Engineer: The target is a DUF3806 domain-containing protein from Propionibacteriaceae.

Target sequence: MVEPGTSNQQIVELDDGQRDWLDQLLVTAAEQGIDTDVDRLAAFFEEYRSEWFAMPDAERPDPNPLITVCGAAMGRLLADELRLRWVVLHDDLGTDLALVDIDPQPMQATFFPLELVGRRWTDDEPDDLAPIFHTLAGQVREMRANPR

Starting binder: MSVEEQIERLFKRLNDENKKVAKKVIDVFDEHPDDKEKKKEALREAERFAAKNPEGKFKLIMALLYLQELV

Co-folded model of the target and the binder:
């Protein structure tokens, strides 16, 4: 089956409410020192994930607000490293907050940092966020240097 | 469970100092419910406190994140 091309994805700018929401997440990340250093983000995420899993099941709070702050921080780190920008992306799979290239590229990089971080919360033996960051950055750089 | 119920349950588990910090934020929300800037400032101040004070930080941060959803 032939997958539809990128013309079926619609990039939409964040509206004022979405931008304000994202800005607040990034303020929280900045106050915790996790938006400028991927090693600090990874340590913060693992410490809180470990503490959450150590709690009795019935006492565990919904972790999604915390996961979302960490996802925003990961997104800021990726965006700064790879020159990406925040958008809302609509496609056949749904509507999500995403990062896309600022500059035109032969093949556009696309990331969903909230989902990326969220999957690491639920995995039985997740890779650390710092190696994931470096792997993703390398893949984007390789793609840009060797477009196919 | 609602955001408000999660805040209440987390609040009960905070140590005395962290309860005072969270209470200050809640008081700003109650006194200035339509002033988003004051509510954001209260949260930011509490978040800075949490960053500097590791005891009970996890529960305090979680409570503040739920309060942030009510801004």
């Amino acid at each position: 089956m032939v997958e539809p091309g990128t013309s079926n994805q619609q990039i939409v700018e964040l509206d004022d409410g979405q931008r304000d929401w994202l800005d607040q997440l990034l303020v929280t990340a900045a106050e915790q020192g996790i938006d400028t250093d991927v090693d600090r983000l990874a340590a913060f995420f693992e410490e809180y994930r470990s503490e959450w899993f150590a709690m009795p099941d019935a006492e565990r709070p919904d972790p999604n607000p915390l996961i979302t702050v960490c996802g925003a921080a990961m997104g800021r780190l990726l965006a700064d490293e790879l020159r990406l920008r925040w958008v809302v992306l609509h496609d056949d799979l749904g509507t999500d907050l995403a990062l896309v290239d600022i500059d035109p590229q032969p093949m556009q990089a696309t990331f969903f940092p909230l989902e990326l971080v969220g999957r690491r919360w639920t995995d039985d033996e997740p890779d650390d966020l710092a190696p994931i960051f470096h792997t993703l950055a390398g893949q984007v750089r390789e793609m840009r240097a060797n477009p196919r | 469970m609602s955001v408000e119920e999660q805040i209440e349950r987390l609040f009960k588990r905070l140590n005395d100092e962290n309860k005072k910090v969270a209470k200050k934020v809640i008081d700003v929300f109650d006194e200035h419910p339509d002033d988003k800037e004051k509510k954001k400032e209260a949260l930011r101040e509490a978040e800075r406190f949490a960053a500097k004070n590791p005891e009970g930080k996890f529960k305090l941060i979680m409570a503040l994140l739920y309060l942030q959803e009510l801004v």

Analyst: None of these binders has been made or tested, so all structures and outcomes are predictions.

Engineer: The first trial changes binder arginine 9 to alanine and isoleucine 61 to threonine. What happens?

Analyst: The pair comes out far behind in the prediction, so the starting design stays. In helix 1, Ala9 loses arginine's hydrogen bond to the target's Ala58 backbone. In helix 4, Thr61 still touches target Tyr48 and adds a hydrogen bond to it. Elsewhere, contacts with target Gln32 and Val69 disappear. Neither replacement can be blamed alone.

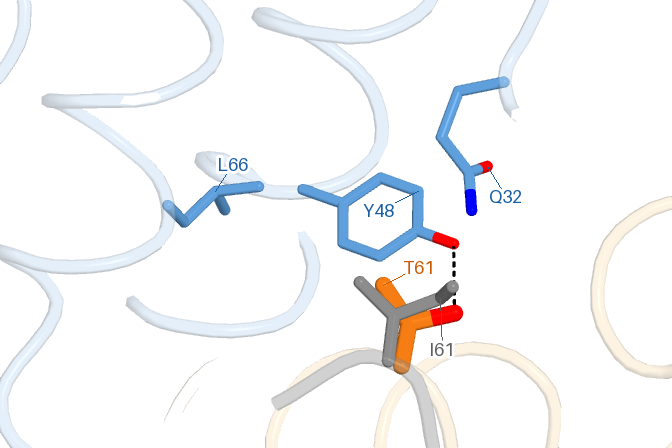
Isoleucine 61 to threonine, with the old side chain gray, the new one orange, and target Gln32, Tyr48 and Leu66 blue. Dashes in these pictures mark polar contacts in a single prediction; the description keeps to bonds found in a majority of the models.

Engineer: What about binder tyrosine 66 to histidine, in helix 4?

Analyst: That is predicted to diminish binding sharply. Tyrosine rests against target Pro65 and hydrogen-bonds to the target's Asp62 backbone. A smaller, polar ring may suit that proline surface poorly, but the variant cannot be placed reliably, so its contacts are unknown.

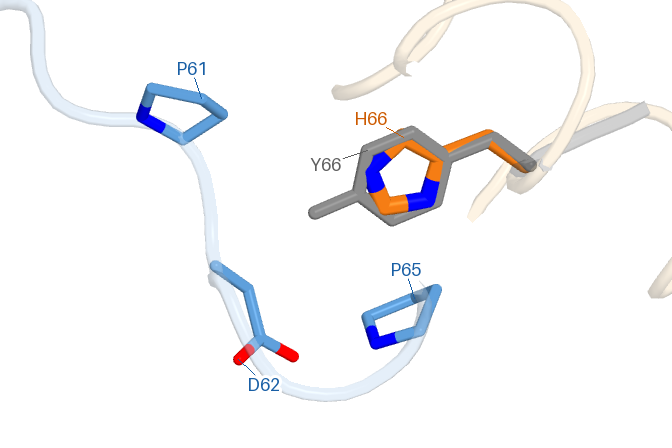
Tyrosine 66 to histidine, overlaid on the earlier design's pose, near target Pro61, Asp62 and Pro65.

Engineer: And binder arginine 44 to serine with glutamate 47 to phenylalanine, in helix 3?

Analyst: This is expected to be a stronger binder and becomes the current lead. Ser44 trades packing against target Val27 for a hydrogen bond to target Glu31. Phe47 keeps the packing against target Thr28 and Glu31, though the hydrogen bond to Thr28 goes. Removing a negative charge beside Glu31 may help, but the two effects cannot be separated.

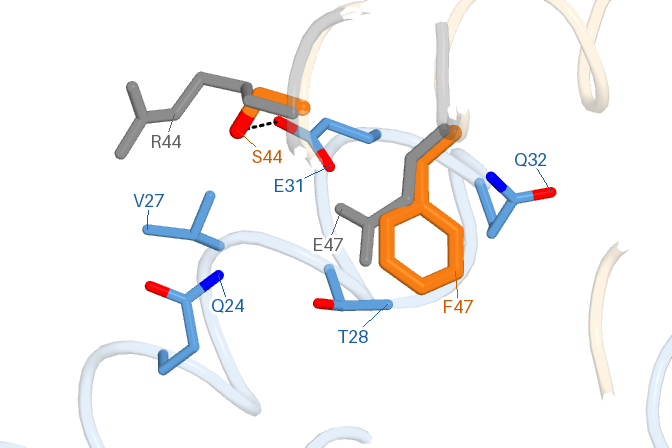
Arginine 44 to serine and glutamate 47 to phenylalanine, near target Val27, Thr28, Glu31 and Gln32.

Engineer: How does binder arginine 13 to leucine fare, in helix 1?

Analyst: It comes out ahead in the prediction and is carried forward. Arginine forms a salt bridge with target Glu59, whereas leucine only grazes target Met55. These contacts do not explain the gain.

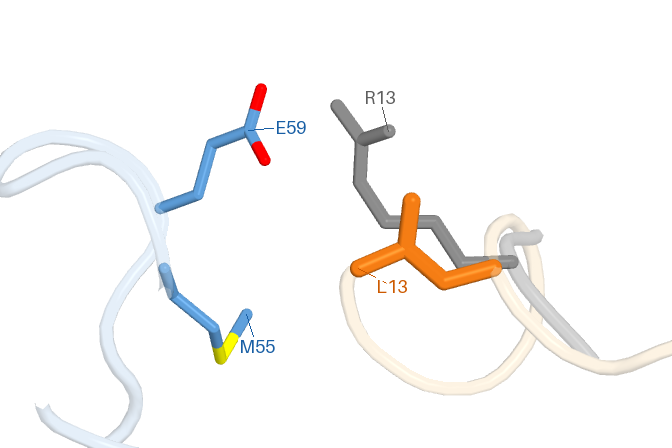
Arginine 13 to leucine, beside target Met55 and Glu59.

Engineer: What of binder lysine 38 to alanine with lysine 57 to arginine?

Analyst: Predicted binding is about the same, so neither is kept. Position 38, in helix 3, has no lasting target contact either way. In helix 4, Arg57 lies against target Tyr48 as lysine does, adding a hydrogen bond without evident benefit.

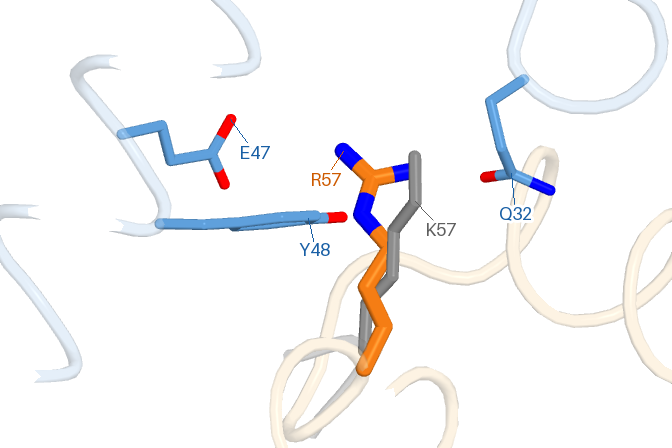
Lysine 57 to arginine, near target Gln32, Glu47 and Tyr48.

Engineer: Suppose the binder changes isoleucine 61 to threonine and tyrosine 66 to phenylalanine?

Analyst: Together they are predicted to boost binding, and both join the current lead. Thr61 adds a hydrogen bond to target Tyr48. Phe66 gives up tyrosine's hydrogen bond but lies against target Pro61, Asp62 and Pro65, where the prolines plausibly welcome a nonpolar ring. Binder Gln6 now bonds to the Asp62 backbone, and binder Lys57 gains a salt bridge with target Glu47. Thr61 has appeared in both a losing and a winning pair, so its own effect is unclear.

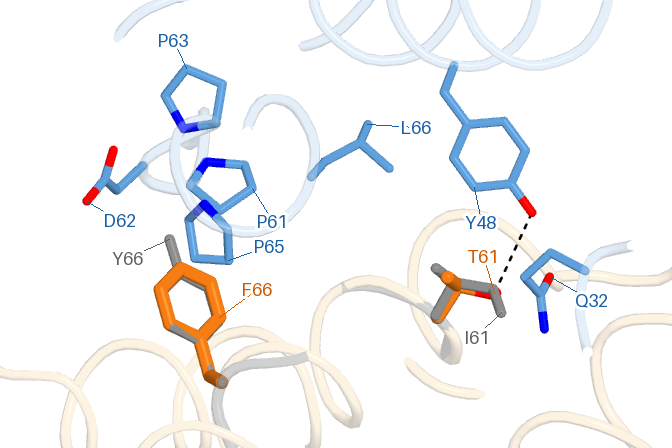
Isoleucine 61 to threonine and tyrosine 66 to phenylalanine, near target Tyr48, Pro61, Asp62 and Pro65.

Engineer: What does binder arginine 9 to glycine do?

Analyst: It comes out roughly level in the prediction and is not adopted. The hydrogen bond to the target's Ala58 backbone vanishes, which suggests that the current lead can spare it.

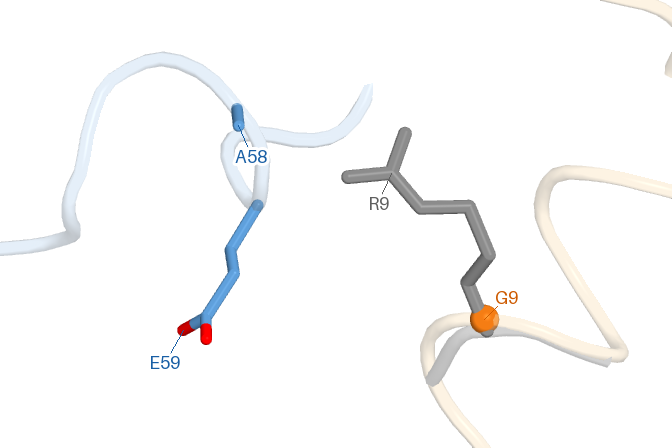
Arginine 9 to glycine, beside target Ala58 and Glu59.

Engineer: And binder phenylalanine 58 to lysine with glutamine 68 to phenylalanine, in helix 4?

Analyst: That is expected to be a much weaker binder. Lys58 loses the ring's contacts with target Trp52 and Met55. Phe68 touches target Gln24 and Leu25 but cannot make glutamine's hydrogen bonds to target Gln24 and Thr28. Putting a charge on a largely nonpolar patch and removing a polar partner could both be costly.

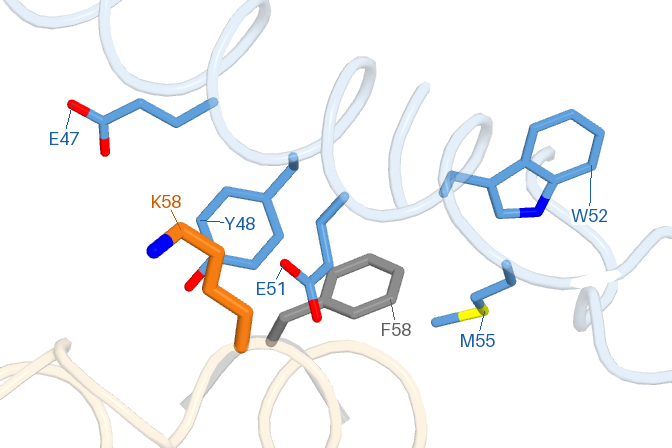
Phenylalanine 58 to lysine, among target Tyr48, Glu51, Trp52 and Met55.

Engineer: How about binder lysine 40 to glutamine with phenylalanine 66 to leucine?

Analyst: The prediction hardly moves, and the current lead stands. In helix 3, Gln40 still touches target Gln24 but loses the salt bridge with target Asp20. Leu66 only brushes the target's Pro61, Asp62 and Pro65. The contacts do not show why these losses are tolerated.

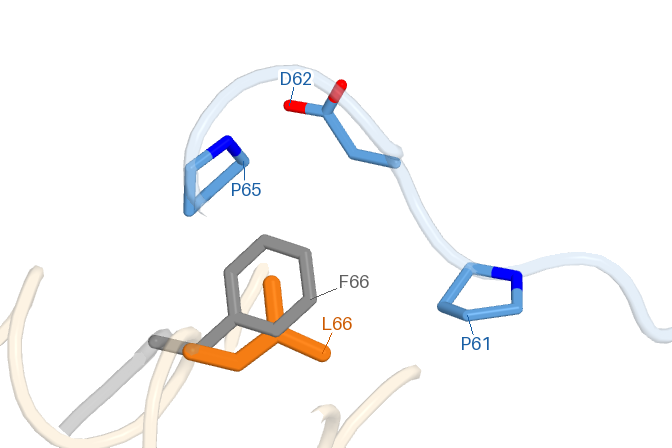
Phenylalanine 66 to leucine, near target Pro61, Asp62 and Pro65.

Engineer: What follows from binder serine 44 to asparagine and glutamate 69 to proline?

Analyst: The pair is predicted to diminish binding greatly. Asn44 hydrogen-bonds to target Gln24 instead of Glu31, and Pro69 loses glutamate's contact with target Pro65. Proline lacks a backbone amide hydrogen and may disturb the end of helix 4, though this trial does not isolate it.

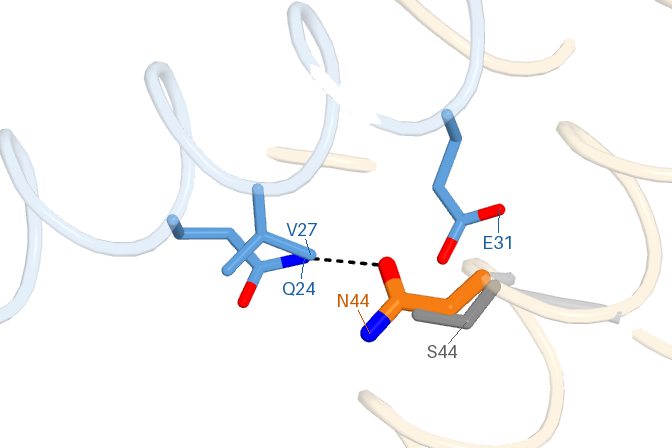
Serine 44 to asparagine, near target Gln24, Val27 and Glu31.

Engineer: And binder arginine 9 to lysine?

Analyst: Expected binding is essentially unchanged, so arginine stays. Lysine preserves the positive charge and the bond to the target's Ala58 backbone, while also touching target Glu59.

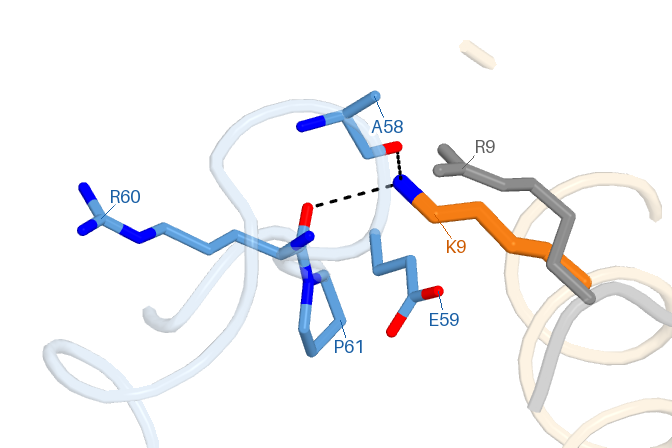
Arginine 9 to lysine, beside target Ala58, Glu59, Arg60 and Pro61.

Engineer: What happens with binder phenylalanine 47 to serine?

Analyst: It comes out behind in the prediction. Serine hydrogen-bonds to target Glu31 and Gln32 but loses the ring's packing against target Thr28 and Glu31. Covering this surface seems to matter more than adding polar bonds, even though its residues are polar.

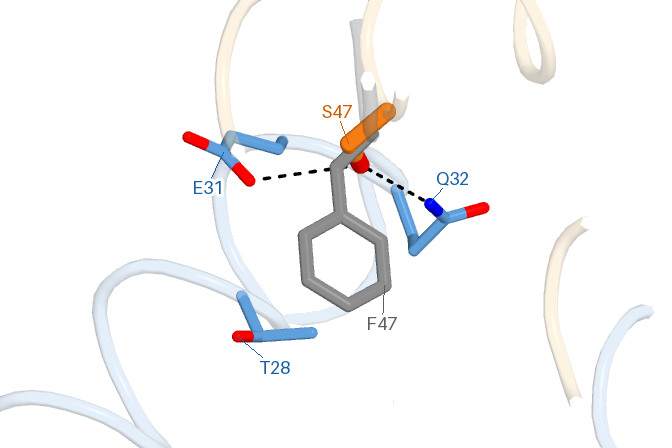
Phenylalanine 47 to serine, near target Thr28, Glu31 and Gln32.

Engineer: How do binder lysine 40 to asparagine and lysine 57 to histidine fare?

Analyst: The result is expected to be a weaker binder. The salt bridges with target Asp20 and Glu47 both go, and the shorter side chains scarcely reach target Gln24 and Tyr48. Losing positive charge and reach against this acidic target is a plausible cause.

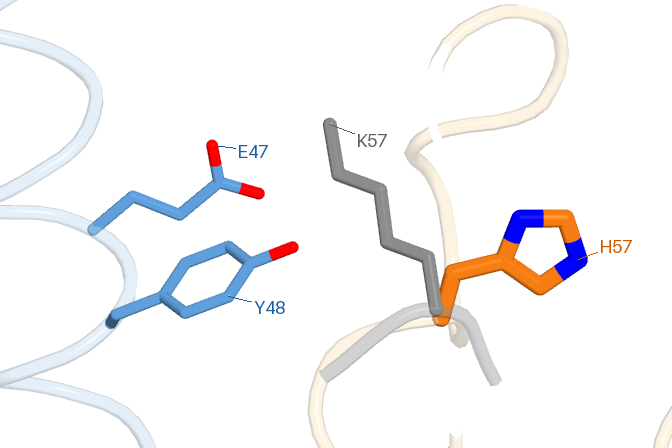
Lysine 57 to histidine, beside target Glu47 and Tyr48.

Engineer: What about binder phenylalanine 58 to valine?

Analyst: This replacement is predicted to diminish binding. Valine keeps contact with target Tyr48 and Glu51 but misses Trp52 and Met55. Binder Met62 and Lys59 pick those up, apparently without making up for the large ring.

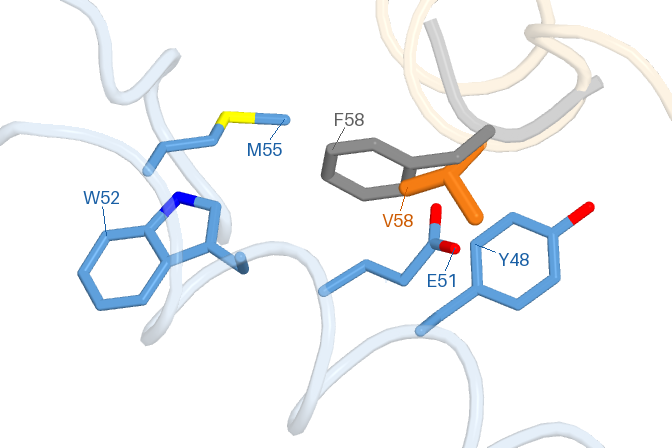
Phenylalanine 58 to valine, among target Tyr48, Glu51, Trp52 and Met55.

Engineer: And binder methionine 62 to alanine, in helix 4?

Analyst: It falls far behind in the prediction. Methionine spans target Pro61 and Leu66, while alanine reaches only the proline. Binder Gln6, Lys57 and Phe66 also lose contacts, so the long nonpolar side chain probably helps seat the wider interface.

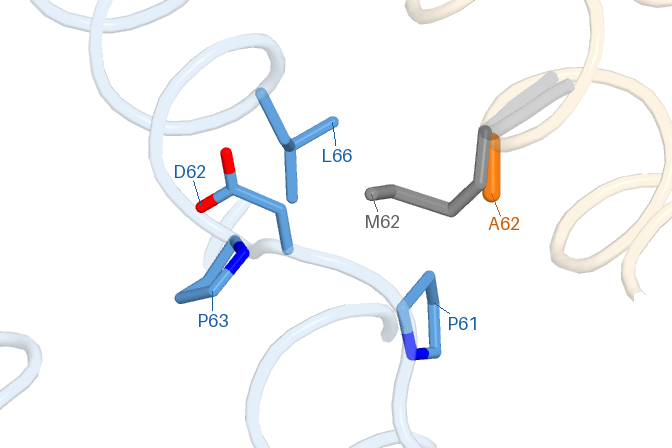
Methionine 62 to alanine, near target Pro61, Asp62, Pro63 and Leu66.

Engineer: What of binder arginine 9 to aspartate with lysine 40 to tyrosine?

Analyst: A weaker binder is expected, so the current lead holds. Asp9 loses the bond to target Ala58, and Tyr40 touches target Gln24 without lysine's salt bridge to Asp20. Earlier trials tolerate each loss separately, so the cause may be their combination or the new negative charge near an acidic surface.

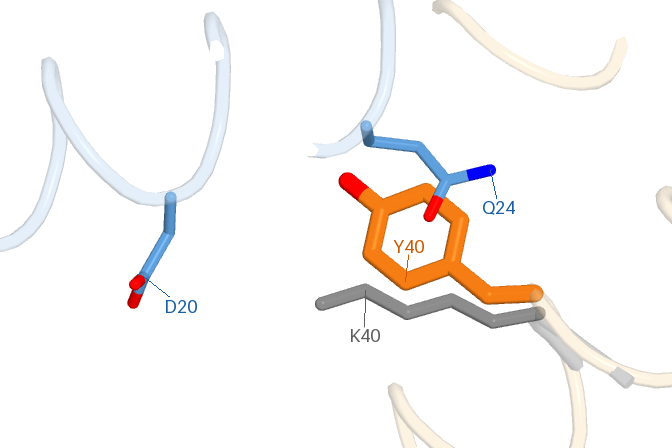
Lysine 40 to tyrosine, beside target Asp20 and Gln24.

Engineer: Which design is best overall?

Analyst: The current lead, which comes out far ahead of the start in the prediction and has a confidently modelled interface. It carries Leu13, Ser44, Phe47, Thr61 and Phe66.

Final binder: MSVEEQIERLFKLLNDENKKVAKKVIDVFDEHPDDKEKKKEALSEAFRFAAKNPEGKFKLTMALLFLQELV

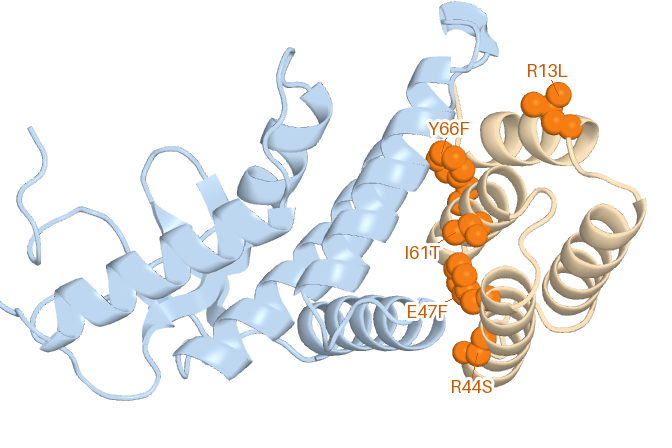
The final complex, with the target pale blue, the binder pale orange, and side chains that differ from the start as orange spheres.

Engineer: What does this target want from a binder?

Analyst: The predictions most clearly favor large nonpolar side chains at three binder positions: Met62 against target Pro61 and Leu66, Phe58 against target Tyr48, Trp52 and Met55, and Phe47 against target Thr28 and Glu31. They also prefer leucine to arginine at binder position 13. Phenylalanine appears to suit position 66, where leucine is tolerated in one pair.

Around these, the favored design has hydrogen bonds from binder Ser44, Thr61 and Gln68, and salt bridges from Lys40 and Lys57, although no trial isolates them. Binder position 9 accepts glycine or lysine. The predictions argue against shrinking binder residues 47, 58 or 62 and against histidine at 66. Less certainly, they disfavor proline at 69, lysine at 58 together with phenylalanine at 68, and removing several positive charges that face the target.